# Fitting a helical minibinder to a single-stranded DNA endonuclease

A tyrosine on one of the target's loops offers a binder two kinds of chemistry: a flat ring to lie against and a hydroxyl for hydrogen bonding. The target is a single-stranded DNA endonuclease from Sphingomonadales, or possibly one domain of it, and the binder is a 92-residue helical miniprotein.

Target sequence: MILLEPQHKEALRANSLARRSAQEEGRREPDCVPVVKFFNPVGAATWLATELDDDGDTLFGLADLGFGCPELGSFSLMEIESVRLPYGLRIERDIGFEGLFPLSAWANAARIAGSIIDAQFVIADIVRSTSPTPSEAPASDENPPETNDNSDG

Starting binder: SEAREELRRELEEKLPALREMLEFVEENGEGDEEDREIRAFLEYLIDIPLRILAAVEDEETVEFLAKVFRNMSQRDPDYLRRLLERMREAKR

Backbone model:
């Protein structure tokens, strides 16, 4: 299967540009929702990606190679495409994937749970327990993960 | 509950193919570390939804996990069958 369709590349690139623009303007960087998930169909390895660099290959997101060490960082599309699995299998994109939460929430949940797969069971509870009461509270801490440029200095 | 119905439906659609994949690996694997890891992973995918349904969890938890199960195995009801067929073709 093709791991990145044009619409995925477009969304991943837009996120990369938004982060770069925010950095250049001194604004708070967006906490993007993962656009795509890659997975080993016969193993625990999982990747969530939010950004794609100008080279068309370097992705940024959360990687869990199945050894209990989920990490934020960069990873190569070509390396993932090159993986050969037993029985003629390859790494695949999860067609039904919905990112649901910001990447930082995924990273925190995966760190606590020990894997991206297990994080899916607990992420809603973790997000709920680290947020103040949502119904009447001010918007700055509870709703958007981003805040406008709050200069303390 | 609609969330329990959804999880049960996902399980009914996917469990037979997952069990056949597990059986295929048991019959056709070389018994090395890689095959043991594949079996362990397939057993994990089978076990999670069964434990949720058996444990009588609250509806919010069931709803979340039904959504997670769909994300782990794609929404295509025939995906696991096609995957199994590809595995079978590779061994021929």
């Amino acid at each position: 299967m093709i791991l990145l369709e044009p619409q995925h590349k477009e969304a991943l690139r837009a996120n990369s540009l938004a982060r770069r623009s925010a950095q250049e303007e001194g604004r708070r960087e967006p906490d993007c929702v993962p656009v795509v998930k890659f997975f080993n169909p016969v193993g625990a390895a999982t990747w969530l990606a939010t950004e794609l660099d100008d080279d068309g290959d370097t992705l940024f997101g959360l990687a869990d190679l199945g050894f209990g060490c989920p990490e934020l960082g960069s990873f190569s599309l070509m390396e993932i495409e090159s993986v050969r699995l037993p029985y003629g299998l390859r790494i695949e994109r999860d067609i039904g994937f919905e990112g649901l939460f910001p990447l930082s929430a995924w990273a925190n949940a995966a760190r606590i749970a020990g894997s991206i797969i297990d994080a899916q069971f607990v992420i809603a509870d973790i997000v709920r327990s680290t947020s103040p009461t949502p119904s009447e509270a001010p918007a700055s801490d509870e709703n958007p993960p981003e805040t406008n440029d709050n200069s303390d200095g | 509950s609609e969330a329990r119905e959804e999880l049960r439906r996902e399980l009914e659609e996917k469990l037979p193919a997952l069990r056949e994949m597990l059986e295929f690996v048991e019959e056709n694997g070389e018994g090395d570390e890689e095959d043991r890891e594949i079996r362990a992973f397939l057993e994990y995918l089978i076990d999670i939804p069964l434990r949720i349904l058996a444990a009588v969890e609250d509806e919010e938890t069931v709803e979340f996990l039904a959504k997670v199960f769909r994300n782990m195995s794609q929404r295509d009801p025939d995906y696991l069958r096609r995957l199994l067929e590809r595995m079978r073709e590779a061994k021929r």

That tyrosine is the target's Tyr87, which shares a loop with Pro86 and Leu89. The site also includes a stretch from Phe39 to Ala44, a loop bearing the acids Glu92, Asp94 and Glu98, and a helix presenting Ile117, Asp118, Phe121 and Arg128.

Every structure and outcome here is computed, not measured, and binding is judged by how a structure prediction model scores each interface. Each variant is built on and compared with the reference, the best design up to that point.

## Leu83→Met

This variant is a poorer predicted binder than the starting design, which remains the reference. Leu83, on the binder's fourth helix, rests against the target's Pro41 and Leu89. With methionine, the model cannot place the binder reliably. Both side chains are hydrophobic, so leucine's compact, branched shape may be what matters.

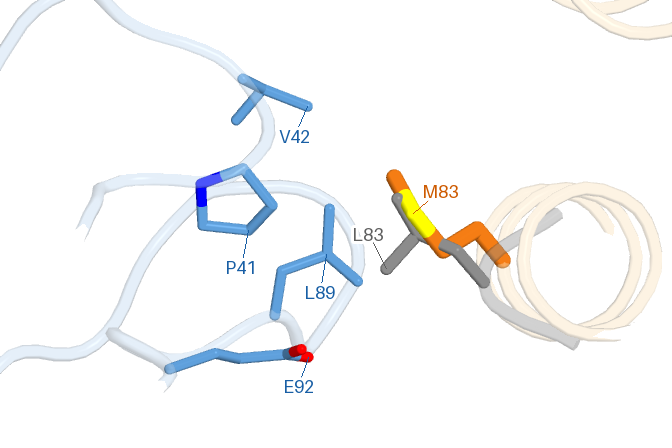
Leu83→Met beside the target's Pro41, Val42, Leu89 and Glu92, with the old side chain gray, the new one orange and target residues blue. Each close-up shows one of several predicted models, with close polar atoms joined by dashes; the text goes by what most predictions agree on, which may be fewer bonds.

## Asn28→Glu

Computed binding goes up, and this variant becomes the reference. Asn28, on the first helix, only grazes the target's Tyr87, and glutamate makes no consistent contact at all. Elsewhere, the binder's Phe64 and Arg75 lose touch with the target's Ile123 and Gly96, respectively. The contacts do not explain the gain.

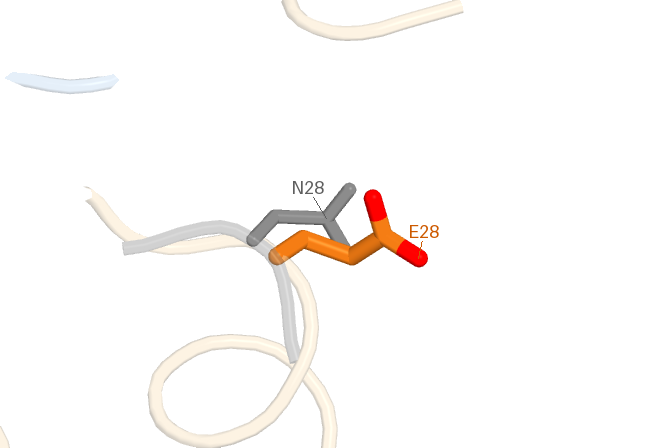
Asn28→Glu, with no target residue close enough to be drawn.

## Phe64→Ile

The result is a predicted gain, and Ile64 is carried forward. On the third helix, phenylalanine lies against the target's Phe101 and Ala124. Isoleucine keeps only Ala124, but the binder's Phe69 now reaches the target's Phe121. A smaller hydrophobic side chain may let this helix settle more comfortably.

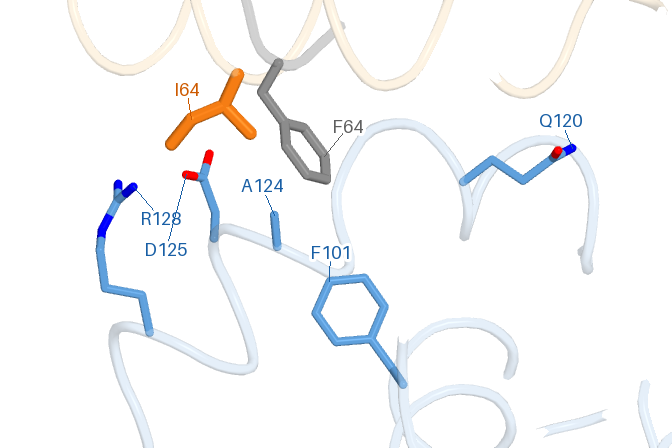
Phe64→Ile near the target's Phe101, Gln120, Ala124 and Arg128.

## Glu34→Ile/Met72→Val/Arg86→Leu

This variant is far less likely to bind, by the model, and is dropped. Position 34 keeps its contact with the target's Pro86. On the third helix, Met72 leans on the target's Gln120, whereas the shorter valine only brushes it and Lys37. On the fourth, Leu86 meets the target's Leu89 but cannot replace arginine's salt bridge to Glu92. The binder's Ile52 also leaves the target's Phe121. Any of these losses could contribute.

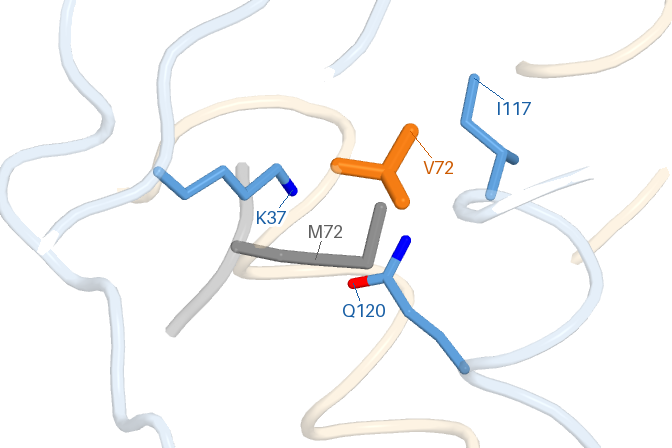
Met72→Val near the target's Lys37, Ile117 and Gln120, with the old binder laid onto the new pose.

## Phe24→Leu

Leucine is inferior by the score, so Phe24 stays. This first-helix phenylalanine sits against the target's Tyr87, which leucine hardly reaches. The binder's Arg86 picks up the target's Leu89 as Met87 loses it, and the binder's Phe69 parts from Phe121. A broad aromatic face probably covers the tyrosine better than a short aliphatic branch.

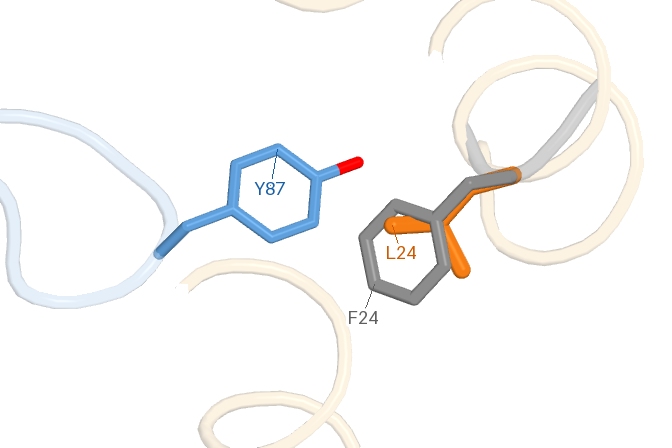
Phe24→Leu beside the target's Tyr87.

## Ile38→Ala/Tyr44→Asp/Ile48→Met

Computed binding falls sharply, and the reference stands. All three changes are on the second helix. Ala38 retains the target's Val42 and Tyr87 but loses Pro86. Tyr44 covers the target's Ile117 and Asp118 and hydrogen-bonds to the latter; aspartate holds neither, and may be repelled by that like charge. Met48 gives up isoleucine's contact with the target's Phe121. The binder's Phe69 and Lys91 lose contacts too, and no single change can be blamed.

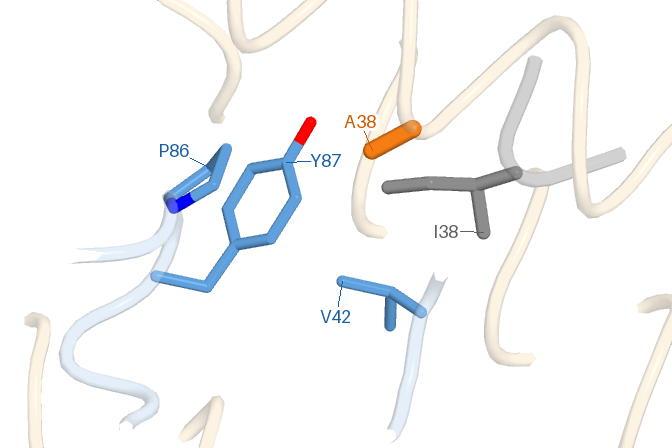
Ile38→Ala near the target's Val42, Pro86 and Tyr87.

## Ile64→Val

The two designs are about level by the score, and the reference keeps Ile64. Valine touches the target's Ala124 just as isoleucine does, though the binder's distant Lys91 loses the target's Tyr87. Either modest, branched side chain seems sufficient here.

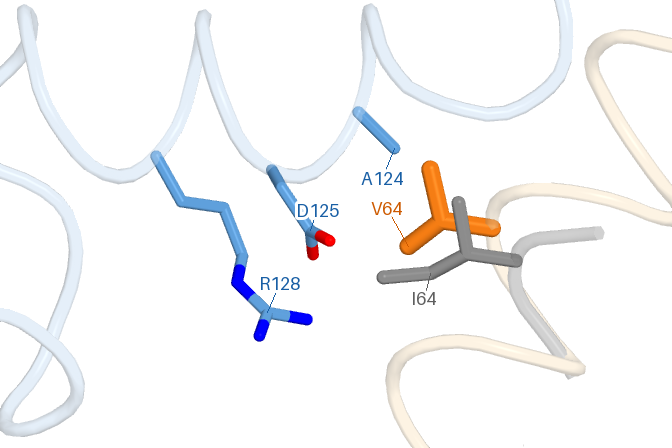
Ile64→Val near the target's Ala124, Asp125 and Arg128.

## Tyr79→Arg

This change brings a large predicted loss and is discarded. Tyr79, on the fourth helix, lies against the target's Phe39 and Glu92 and hydrogen-bonds to the glutamate. Arginine could in principle pair with that acid, yet the model finds no convincing arrangement for the complex. A flexible charged chain seems a poor substitute for a rigid ring tipped with a hydroxyl.

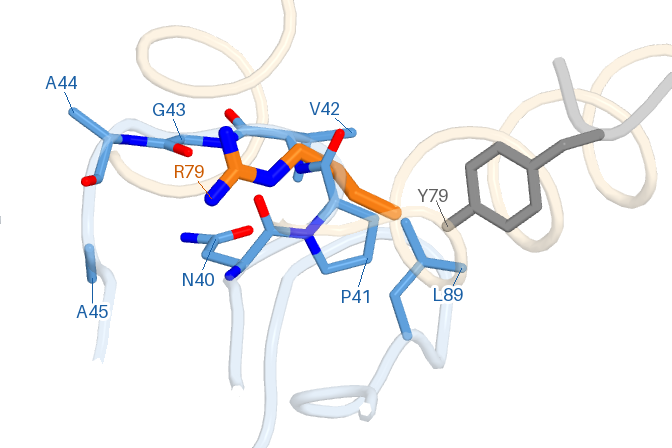
Tyr79→Arg laid onto the earlier design's pose, near the target's Asn40, Pro41, Val42 and Leu89.

## Arg75→Glu/Leu83→Val/Met87→Leu

The variant is a much poorer predicted binder, so none of these changes is kept. In the reference, the binder's loop residue Arg75 has no lasting contact, Leu83 meets the target's Pro41 and Leu89, and Met87 meets the target's Tyr87 and Leu89. The variant has no dependable docking position. Reshaping two neighboring hydrophobic contacts may be responsible, as may adding an acid near the target's acidic loop.

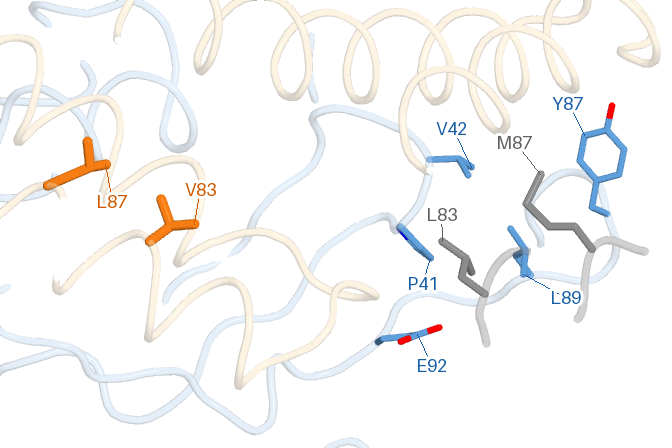
Leu83→Val and Met87→Leu laid onto the earlier design's pose, near the target's Pro41, Tyr87 and Leu89.

## Leu65→Ala

With alanine the design is more likely to bind, by the model, and it takes over as the reference. Leu65, on the third helix, presses on the target's Phe121, whereas alanine just skims Gln120. The binder's Phe69 also loses Phe121. Lost contacts hardly explain a gain, although less bulk may ease crowding against the target's helix.

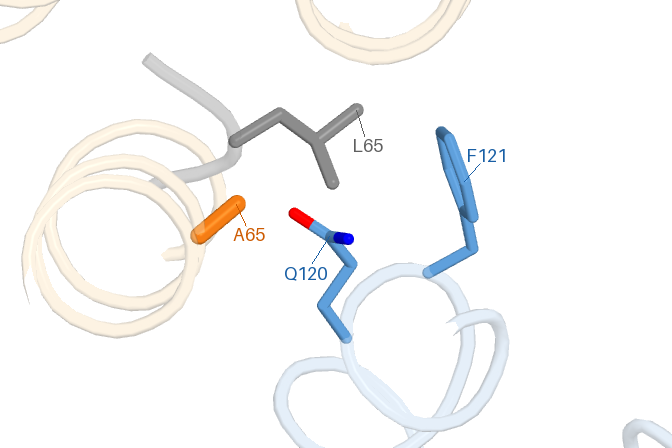
Leu65→Ala beside the target's Gln120 and Phe121.

## Asp35→Asn/Ser73→Ala/Leu83→Ala

Computed binding goes down, leaving the reference in place. On the second helix, Asn35 preserves aspartate's hydrogen bond to the target's Tyr87 but not its packing. Ala73 loses serine's faint contact with the target's Asp94. Ala83 is too short for the target's Pro41 and scarcely reaches Leu89. That fits a preference for leucine at 83, though this variant does not isolate it.

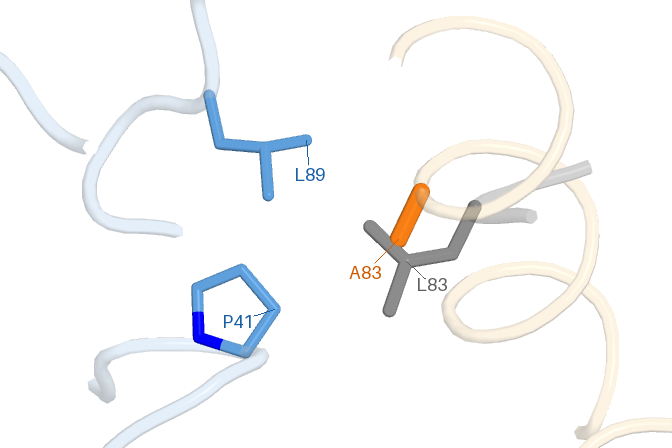
Leu83→Ala beside the target's Pro41 and Leu89.

## Ala65→Tyr

Tyrosine makes a poorer predicted binder, and Ala65 stays. The ring restores a contact with the target's Phe121, where alanine only skims Gln120. Leucine and tyrosine both reach Phe121 and both trail alanine, which suggests that room matters more here than added contact.

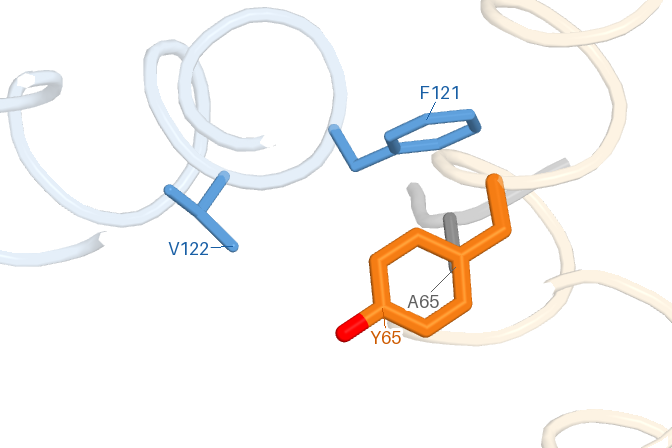
Ala65→Tyr near the target's Phe121 and Val122, with the old binder laid onto the new pose.

## Glu30→Val/Val68→Asn/Asn71→Arg

Together these give a predicted loss and are set aside. Val30, in a loop, loses glutamate's marginal contact with the target's Tyr87. On the third helix, Asn68 keeps valine's contact with the target's Gln120, hydrogen-bonds to its backbone and reaches Phe121. Arg71 turns a loose approach to the target's acidic loop into a salt bridge with Glu98. The binder's Tyr44 and Phe69 gain contacts too, so the contacts leave the loss unexplained. Polar groups pay to shed water, and new bonds may not cover that cost.

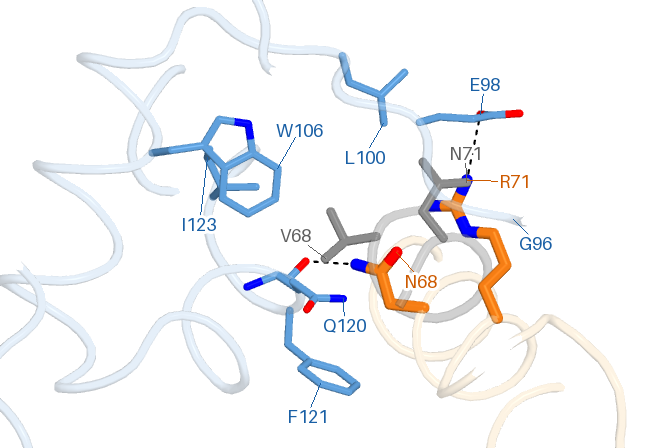
Val68→Asn and Asn71→Arg near the target's Gly96, Glu98, Gln120 and Phe121.

## Leu42→Phe/Leu45→Met/Asn71→Ser

This combination is superior by the score and becomes the reference. On the second helix, Phe42 reaches the target's Val42, which leucine does not, while position 45 stays out of steady contact. Ser71 hydrogen-bonds to the target's Asp94 and nestles against Gly96, plausibly because a short polar side chain can approach the loop closely.

Elsewhere, the binder's Glu60, Ile64 and Lys67 gain the target's Ala124, Leu100 and Glu98, respectively. The binder's Asp35 loses its hydrogen bond to the target's Tyr87, and Ile38 loses both that tyrosine and Val42. The credit belongs to the set as a whole.

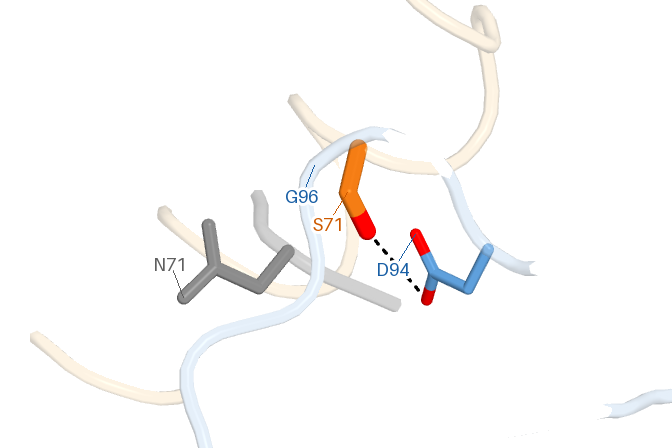
Asn71→Ser beside the target's Asp94 and Gly96, with the old binder laid onto the new pose.

## Gln74→His

Histidine leaves the design less likely to bind, by the model, and is not adopted. From the loop after the third helix, Gln74 touches the target's Phe39 and Ile95 and hydrogen-bonds to Glu92 and the backbone of Arg93 and Ile95. Histidine keeps only Phe39. The binder's Asp35 and Ile38 recover their earlier contacts, but Glu60 and Ile64 lose packing. Glutamine's flexible amide, both donor and acceptor, probably matches this loop better than a rigid ring.

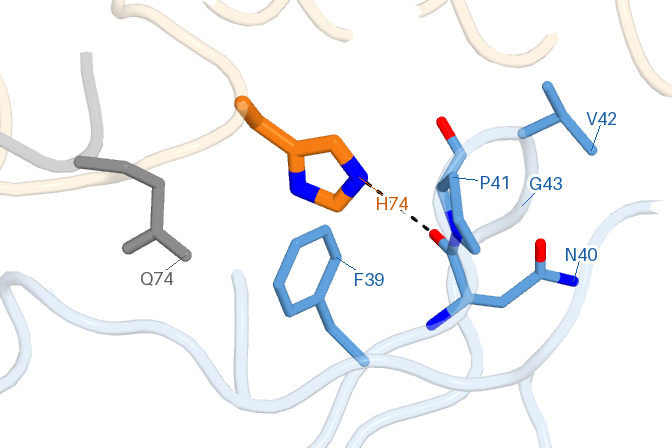
Gln74→His near the target's Phe39, Asn40 and Pro41, with the old binder laid onto the new pose.

## Phe41→Tyr/Asp58→Ile/Glu60→Ala

The variant is a better predicted binder, and all three changes enter the reference. On the second helix, Tyr41 keeps the target's Val42 and Gly43 and trades Ala44 for Ile117, while the binder's Tyr44 gains the target's Phe121. The binder's Asp58, in a loop, and Glu60, on the third helix, both form salt bridges with the target's Arg128. These vanish: Ile58 rests on the target's Asp125, and Ala60 keeps only a light touch on Ala124. The bridges appear dispensable in this combination, perhaps because water competes with them.

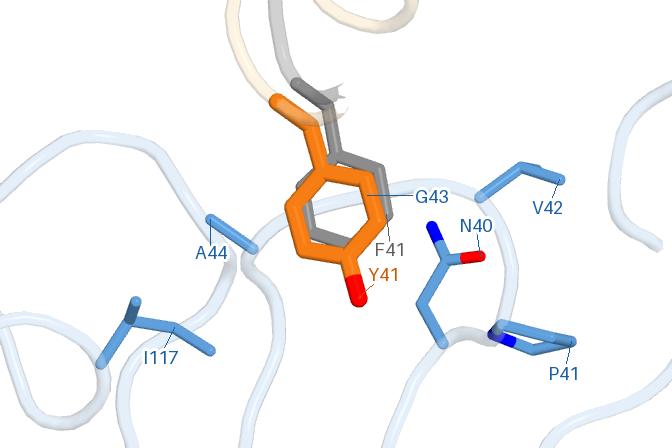
Phe41→Tyr near the target's Val42, Gly43, Ala44 and Ile117.

## Tyr79→Ile

Computed binding drops steeply, so Tyr79 is retained. Tyrosine both lies against the target's Glu92 and hydrogen-bonds to it, and with isoleucine the model settles on no trustworthy pose. Since neither arginine nor isoleucine substitutes, charge or hydrophobicity alone seems insufficient. These variants cannot separate the ring's contribution from the hydroxyl's.

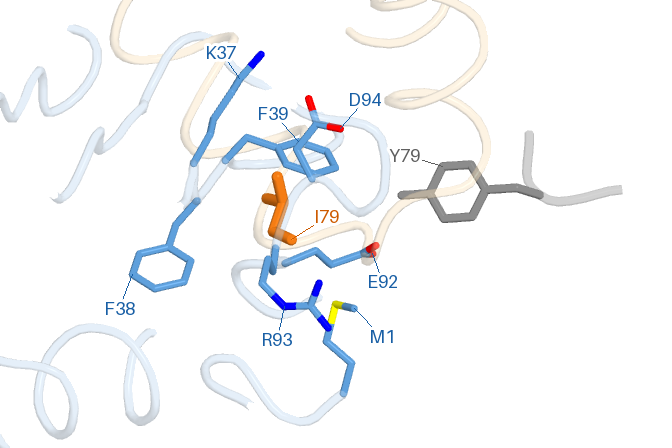
Tyr79→Ile laid onto the earlier design's pose, near the target's Phe39, Glu92, Arg93 and Asp94.

## The resulting design

The best design is the reference formed by Phe41→Tyr/Asp58→Ile/Glu60→Ala, which also carries Glu28, Phe42, Met45, Ile64, Ala65 and Ser71. It is a far better predicted binder than the start, with a confidently modelled interface.

Final binder: SEAREELRRELEEKLPALREMLEFVEEEGEGDEEDREIRAYFEYMIDIPLRILAAVEIEATVEIAAKVFRSMSQRDPDYLRRLLERMREAKR

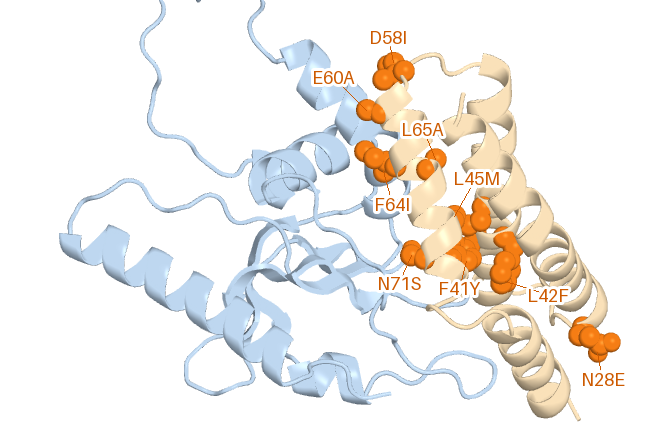
The final complex, with the target pale blue, the binder pale orange and side chains that differ from the start as orange spheres.

## What this target asks of a binder

Along the target's loops, the predictions favor four binder residues that single changes support: Tyr79 against Glu92, Gln74 bonded to Glu92 and the adjoining backbone, Leu83 between Pro41 and Leu89, and the aromatic Phe24 on Tyr87. Even a conservative replacement can bring a predicted loss here.

Toward the target's helix, they favor restraint: alanine at binder position 65, and isoleucine or valine at 64. In the final model, the binder's Tyr44, Ile48, Ile52, Ala65, Val68 and Phe69 share the target's Phe121, and Tyr44 also hydrogen-bonds to Asp118. Aromatic rings at binder positions 41 and 42 by the target's Val42, and a serine at 71 by its Asp94, are favored only as parts of combinations.

The predictions argue against bulk at 65, against trading away Tyr79, and against weakening several hydrophobic contacts at once. They also caution against adding salt bridges for their own sake: the variant that gains one to the target's Glu98 through Arg71 is a predicted loss, while the one that surrenders those to Arg128 is a predicted gain.